Reshaping a nanobody against a DUF2147 protein

The target is a DUF2147 domain-containing protein from Rhodobacterales. Its binding site combines a patch of strand surface with two loops rich in polar and charged residues. All structures and binding changes described here come from computation, and none has been observed in an experiment.

Target sequence: MLALPVQADVVHGVWQTQPDDKGQIGHVRISDCGAALCGTIVRAYDKTGNEITTKNVGKQIVSKMTPTAGGAYEGRVLVPKFNRSLNGKMEVKGKRLKISGCLLGICNSRTWIRVN

Starting nanobody, numbered sequentially rather than by an antibody scheme: QVQLQESGGGLVEAGGSLRLSCLGSGLISDLYAVGWFRQAPGKEREFVASIYWSDDTTNYADSVKGRFTISRDNAKNTVYLQMSSLKPEDTAVYYCAGRVLAYYSVWGQGTQVTVSS

Predicted structure:
């Protein structure tokens, strides 16, 4: 018996982050991790546009993301600079991915853009 | 296809100010970021400043922090570099560049800035 997969993971793929305080950016691959979605930094670039190797390449910064009733995802996000895990949310709007993290009721968001 | 054209260069006395402009032929907001680079004779091109489309995040080279300000006006499709407290070592050709995803791959022709002592 073949089961038809139900898959609506428009978030799969590689996303470019917003720059950090040093102007560095990353490419994050979002893919399945068990029943959830996870995101790992696969490349980094400096403020001048050169590819670089940092300690953050290879880190999983999005984890445990599962769908919510509103069509978004909720899970965990890691802020690598402070090595701090937050309650996270992500939502796709076209080629943009809004990533939000909250700590102690204070929330911030970033917009990532699709690479592929 | 976005093309970039710099203007506003010239000769200025040390301590003076200039404002450089970078005008796009296509929407600059289609770029991930716009940056300013400069190259003095016999030196490698160096990063000066950048501004990102999503939230106006800016970055500056240490050598210009506190003296230069990058800004943009989306209605005029223009990015500005306000240069103050100019020094002779700021003398260079200044280039506006567009960041397409990770790389700066769209470049203007450059505008000369000369700072006399």
């Amino acid at each position: 018996m073949l089961a038809l997969p139900v898959q609506a993971d428009v978030v799969h793929g590689v996303w470019q982050t917003q720059p950090d305080d040093k102007g560095q950016i990353g490419h994050v691959r979002i893919s399945d991790c068990g029943a959830a979605l996870c995101g790992t930094i696969v490349r980094a670039y400096d403020k001048t546009g050169n590819e670089i190797t940092t300690k953050n390449v290879g880190k999983q910064i999005v984890s445990k993301m599962t769908p919510t009733a509103g069509g978004a995802y909720e899970g965990r996000v890691l802020v690598p600079k402070f090595n701090r895990s937050l309650n996270g949310k992500m939502e796709v709007k076209g080629k943009r991915l809004k990533i939000s993290g909250c700590l102690l009721g204070i929330c911030n968001s970033r917009t990532w853009i699709r690479v592929n | 296809q976005v093309q970039l054209q710099e203007s506003g260069g010239g000769l200025v006395e040390a301590g003076g100010s200039l404002r450089l402009s970078c005008l796009g032929s296509g929407l600059i907001s289609d770029l991930y970021a716009v940056g300013w680079f400069r190259q003095a004779p016999g030196k490698e091109r160096e990063f000066v400043a950048s501004i990102y489309w999503s939230d106006d995040t800016t970055n500056y080279a240490d050598s210009v922090k506190g003296r230069f300000t990058i800004s943009r006006d989306n209605a005029k499709n223009t990015v500005y570099l306000q240069m103050s407290s100019l020094k002779p070592e700021d003398t260079a050709v200044y280039y506006c560049a567009g960041r397409v995803l990770a790389y700066y791959s769209v470049w203007g022709q450059g505008t000369q800035v000369t700072v006399s002592s």

At the outset, binder Y32 in CDR1 lies against target Q16, I25 and I113. CDR2 meets the target loop around P19, while CDR3 reaches target Q16, I113 and the stretch from Y45 to T48. Each variant is compared with its parent, the best design so far.

In silico, L31→F with A102→P should sharply lower affinity for the target. Binder L31 in CDR1 has no stable contact, but A102 in CDR3 rests on target Y45 and hydrogen-bonds through its backbone to target Q16. The variant cannot be placed reliably. Proline lacks an amide hydrogen and restricts the backbone, so it may disrupt this arrangement, although the two edits cannot be judged separately.

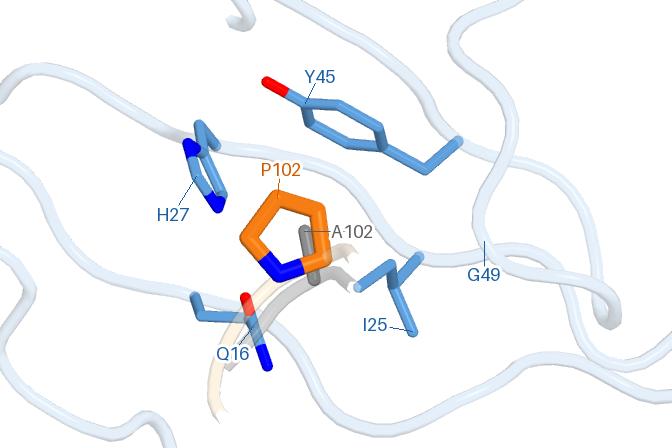
Binder A102→P, with the old side chain gray and the new one orange, beside target Q16, H27 and Y45 in blue. In every panel, a dashed line is a polar contact in that particular model; the text counts only contacts that most of the models share.

If the binder takes on W53→H and Y103→R, its engagement with the target will likely be enhanced. In CDR2, histidine gives up the tryptophan's packing on target R96. In CDR3, arginine keeps the tyrosine's contact with target Y45 and adds a salt bridge to target E51, while binder Y32 slips off target Q16. The charge pair may outweigh the lost packing, but neither edit is tested alone. Both are carried forward.

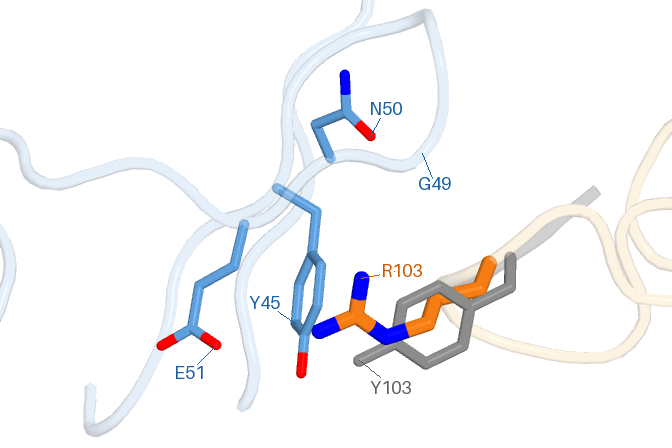
Binder Y103→R beside target Y45, G49, N50 and E51.

When Y32→F is introduced into the parent, predicted binding improves. Removing the hydroxyl ends a hydrogen bond to the backbone of target T17, and the ring leaves target P19 but stays on I25 and I113. Binder N59 and R103 also lose their packing on target K47 and Y45, respectively. These losses do not explain the gain, though a nonpolar ring may better suit the isoleucines. F32 is kept.

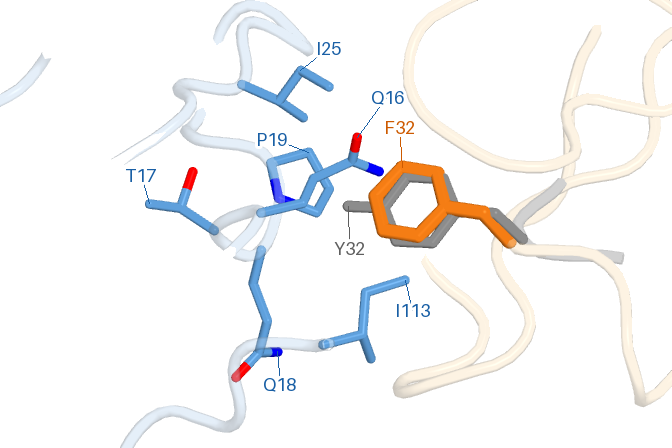
Binder Y32→F among target T17, P19, I25 and I113.

By computation, Y52→I with D55→E should lower affinity. In CDR2, isoleucine still contacts target P19, as tyrosine does. Glutamate turns a marginal contact with target Q18 into a hydrogen bond and forms a salt bridge with target R110. Perhaps exposed polar bonds repay little, or isoleucine covers proline less well than a flat ring. The parent stands.

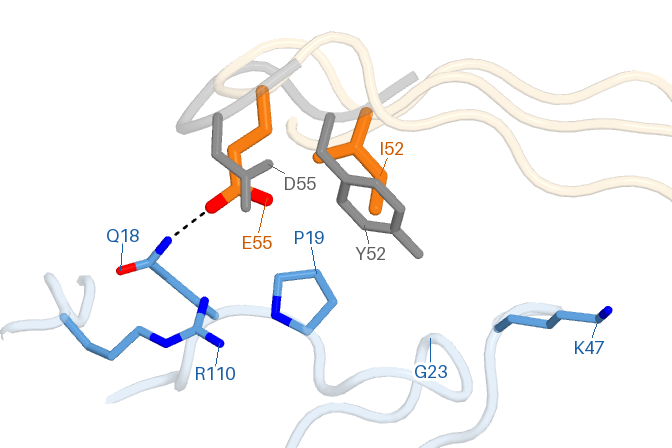
Binder Y52→I and D55→E near target Q18, P19 and R110.

If the binder acquires N59→Y, its engagement is expected to strengthen. Asparagine at this CDR2 position only grazes target G23. Tyrosine lies across target P19, K22 and G23 and hydrogen-bonds to the backbone of target D20. Its broad ring and polar tip appear to suit a loop that offers both packing surface and accessible backbone. Y59 joins the parent.

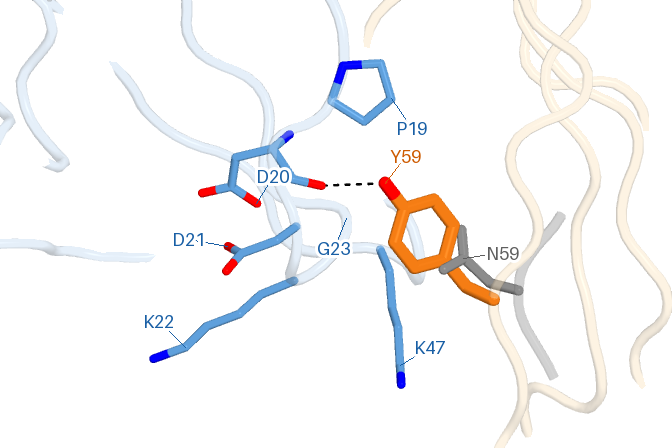
Binder N59→Y beside target P19, D20, K22 and G23.

When A102→Q and Y104→N enter the parent, modelled binding declines steeply. These CDR3 positions normally sit against target Y45 and T48, respectively, and the variant yields no dependable bound structure. Glutamine may crowd the space that alanine fits, asparagine may be too small to replace the ring, or both.

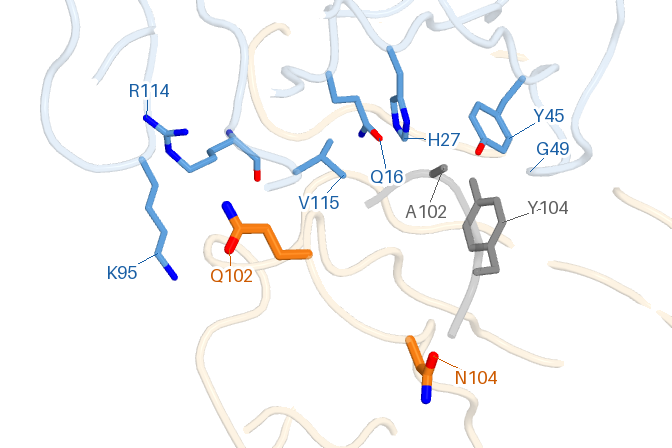
Binder A102→Q and Y104→N, laid onto the parent's pose, near target Q16, Y45 and R114.

In silico, Y59→L with Y104→G should greatly reduce affinity. The parent's tyrosines cover the target's P19 loop and T48, respectively, and without them the binder's placement is uncertain. Leucine cannot make a side-chain hydrogen bond to target D20, while glycine removes packing surface and may loosen CDR3. Either edit could account for the loss.

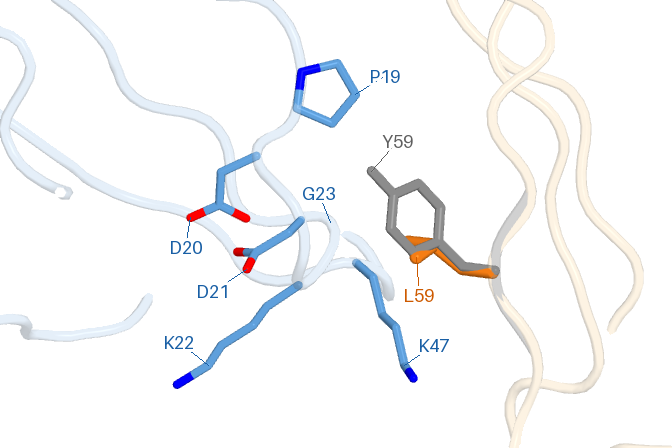
Binder Y59→L, laid onto the parent's pose, beside target P19, D20, K22 and G23.

If the binder takes on S54→G, its predicted engagement is preserved. Serine in CDR2 hydrogen-bonds to target Q18, whereas glycine makes no lasting contact. That bond seems to contribute little, perhaps because water can replace it. With no clear gain, the parent retains serine.

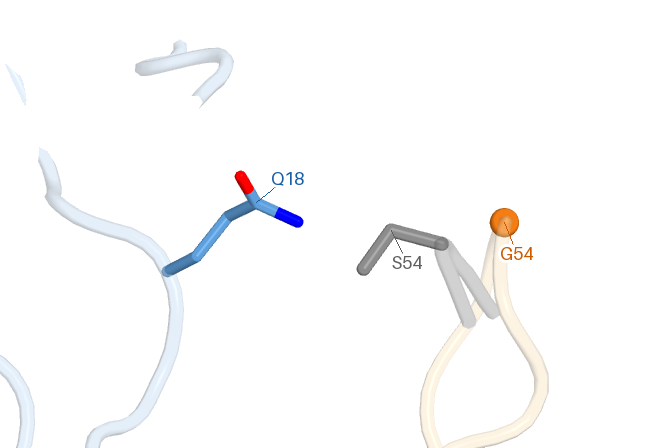
Binder S54→G beside target Q18.

When F32→L is introduced, computed binding declines. In this parent, phenylalanine packs against target Q16, Q18 and I25. Leucine merely brushes Q16, and binder Y59 loses its contact with target P19. Hydrophobicity alone thus seems insufficient here, and the reach and flat face of a ring probably matter. F32 stays.

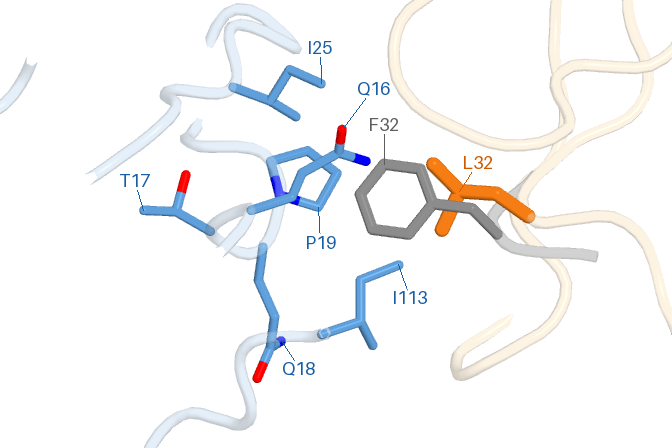
Binder F32→L among target Q16, Q18, P19 and I25.

In the model, R99→Q should leave affinity about the same. The CDR3 arginine hydrogen-bonds to the backbone of target D46, whereas glutamine only skims target I25 and G49. Meanwhile, binder F32 gains packing on target P19, and binder L101 on target V115. These adjustments may offset the lost bond, but the edit is not carried forward.

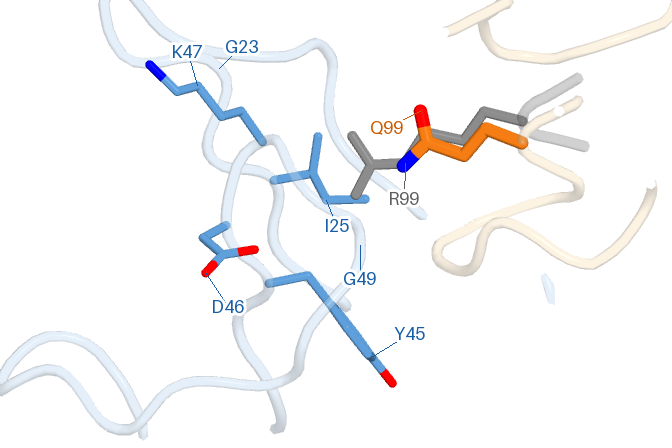
Binder R99→Q near target I25, D46 and G49.

If the binder takes on F32→L and Y104→R, its engagement is expected to be severely impaired. The edits remove the rings that meet the target's Q16 and I25 patch and its T48, and no trustworthy complex emerges. Since F32→L alone costs less, Y104→R probably adds to the damage, its flexible, charged chain being a poor substitute for tyrosine.

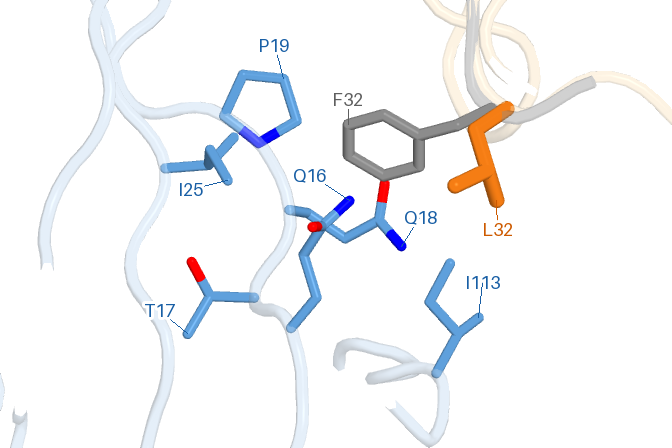
Binder F32→L, laid onto the parent's pose, among target Q16, Q18 and I25.

When R99→K is made in the parent, predicted binding falls sharply. Lysine loses the bond to the target D46 backbone and has only glancing contact with target D46, K47 and G49. Binder R103 regains a salt bridge to target E51, absent from this parent, without rescuing the variant. Positive charge at position 99 is apparently not enough.

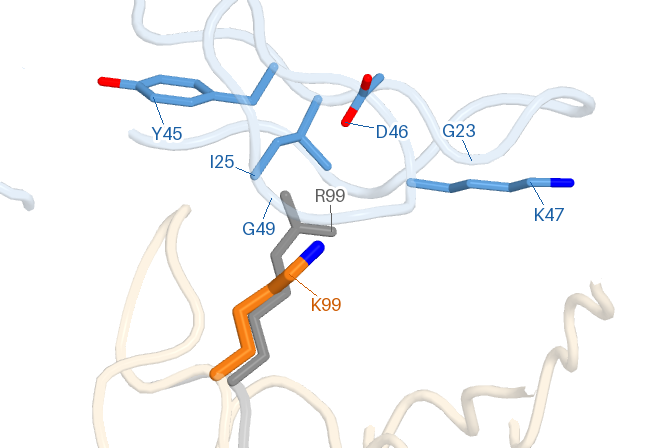
Binder R99→K near target D46, K47 and G49.

In silico, R99→Y should lower affinity drastically. A rigid ring replaces the flexible arginine that reaches the target D46 backbone, and the variant has no convincing bound arrangement. Because glutamine is tolerated without that bond, poor accommodation of the ring is a more plausible cause than loss of the bond alone.

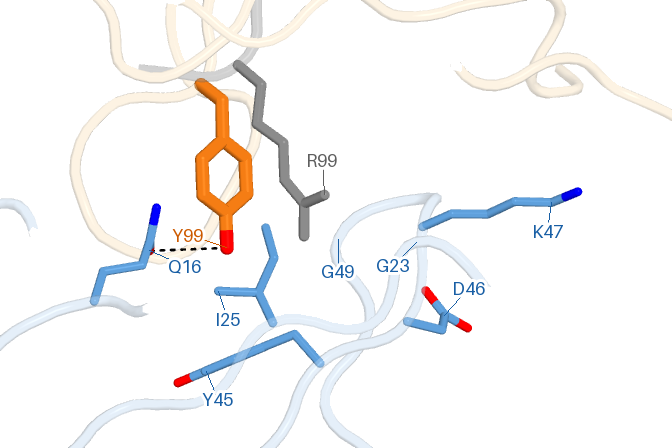
Binder R99→Y near target I25, Y45, D46 and K47.

If the binder adopts R99→L, its modelled engagement is greatly impaired. Leucine offers the target D46 backbone no polar partner, and the complex cannot be predicted with confidence. Arginine and glutamine both end in flat, hydrogen-bonding groups on flexible stems, a combination that lysine, tyrosine and leucine lack. This may be what the position needs.

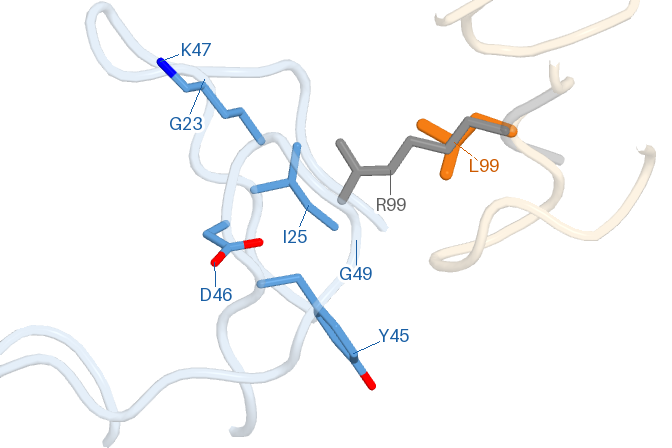
Binder R99→L, laid onto the parent's pose, near target I25, D46 and G49.

When F32→A and A102→V are introduced together, computed binding drops steeply. Alanine strips away the ring that meets target Q16, Q18 and I25, while branched valine may crowd target Y45 and disturb the backbone bond to Q16. With no reliable structure and neither edit isolated, the loss cannot be apportioned.

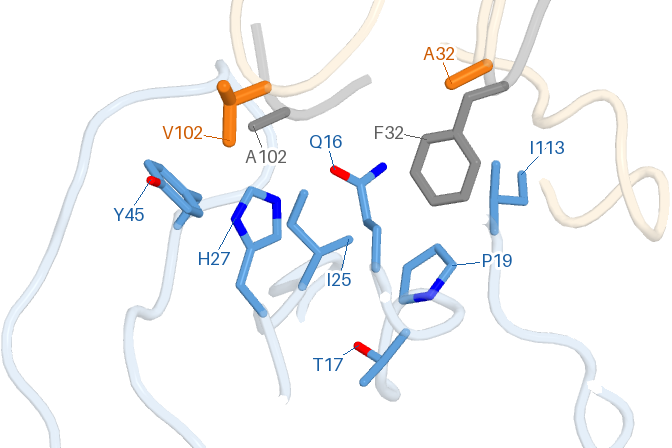
Binder F32→A and A102→V among target Q16, I25, Y45 and I113.

By computation, V100→Y should not appreciably alter affinity. The CDR3 valine makes only faint contact with target I113, and tyrosine finds no consistent partner. This side chain seems to lie outside the working interface, so the parent keeps valine.

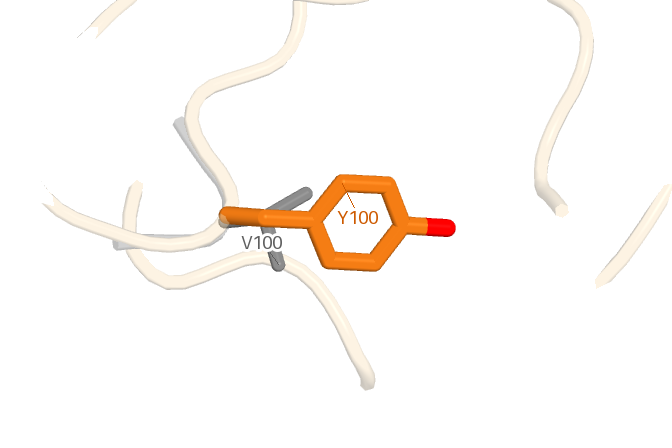
Binder V100→Y, with no target residue close enough to be drawn.

The best design overall carries Y32→F, W53→H, N59→Y and Y103→R. It is predicted to bind far better than the starting nanobody, and its interface is modelled with confidence.

Final sequence: QVQLQESGGGLVEAGGSLRLSCLGSGLISDLFAVGWFRQAPGKEREFVASIYHSDDTTYYADSVKGRFTISRDNAKNTVYLQMSSLKPEDTAVYYCAGRVLARYSVWGQGTQVTVSS

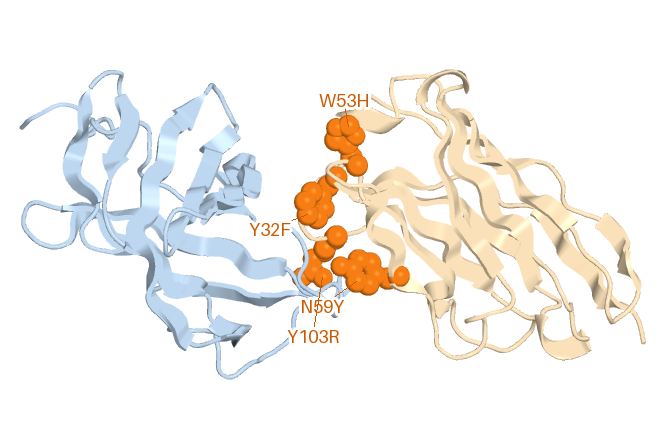
The whole final complex, with the target pale blue, the binder pale orange and side chains that differ from the start as orange spheres.

For this target, the predictions favor well-placed aromatic rings. Binder position 32 does best with phenylalanine against target Q16, Q18 and I25, and position 59 with tyrosine along the target loop from P19 to G23. Binder Y104 on target T48 and Y52 on target P19 also look worth keeping, though they are changed only in paired edits. The untested framework residues F47 and Y60 add contacts around target K47.

In CDR3, the predictions favor preserving the backbone bonds from binder L101 and A102 to target Q16, probably with a small side chain at 102 beside target Y45. Binder position 99 accepts arginine or glutamine. Binder H53 and R103 help as a pair, although the salt bridge to target E51 does not persist, and positions 54 and 100 tolerate the edits tried. The changes to avoid are loss of the interface rings, lysine, tyrosine or leucine at 99, and probably proline or added bulk at 102.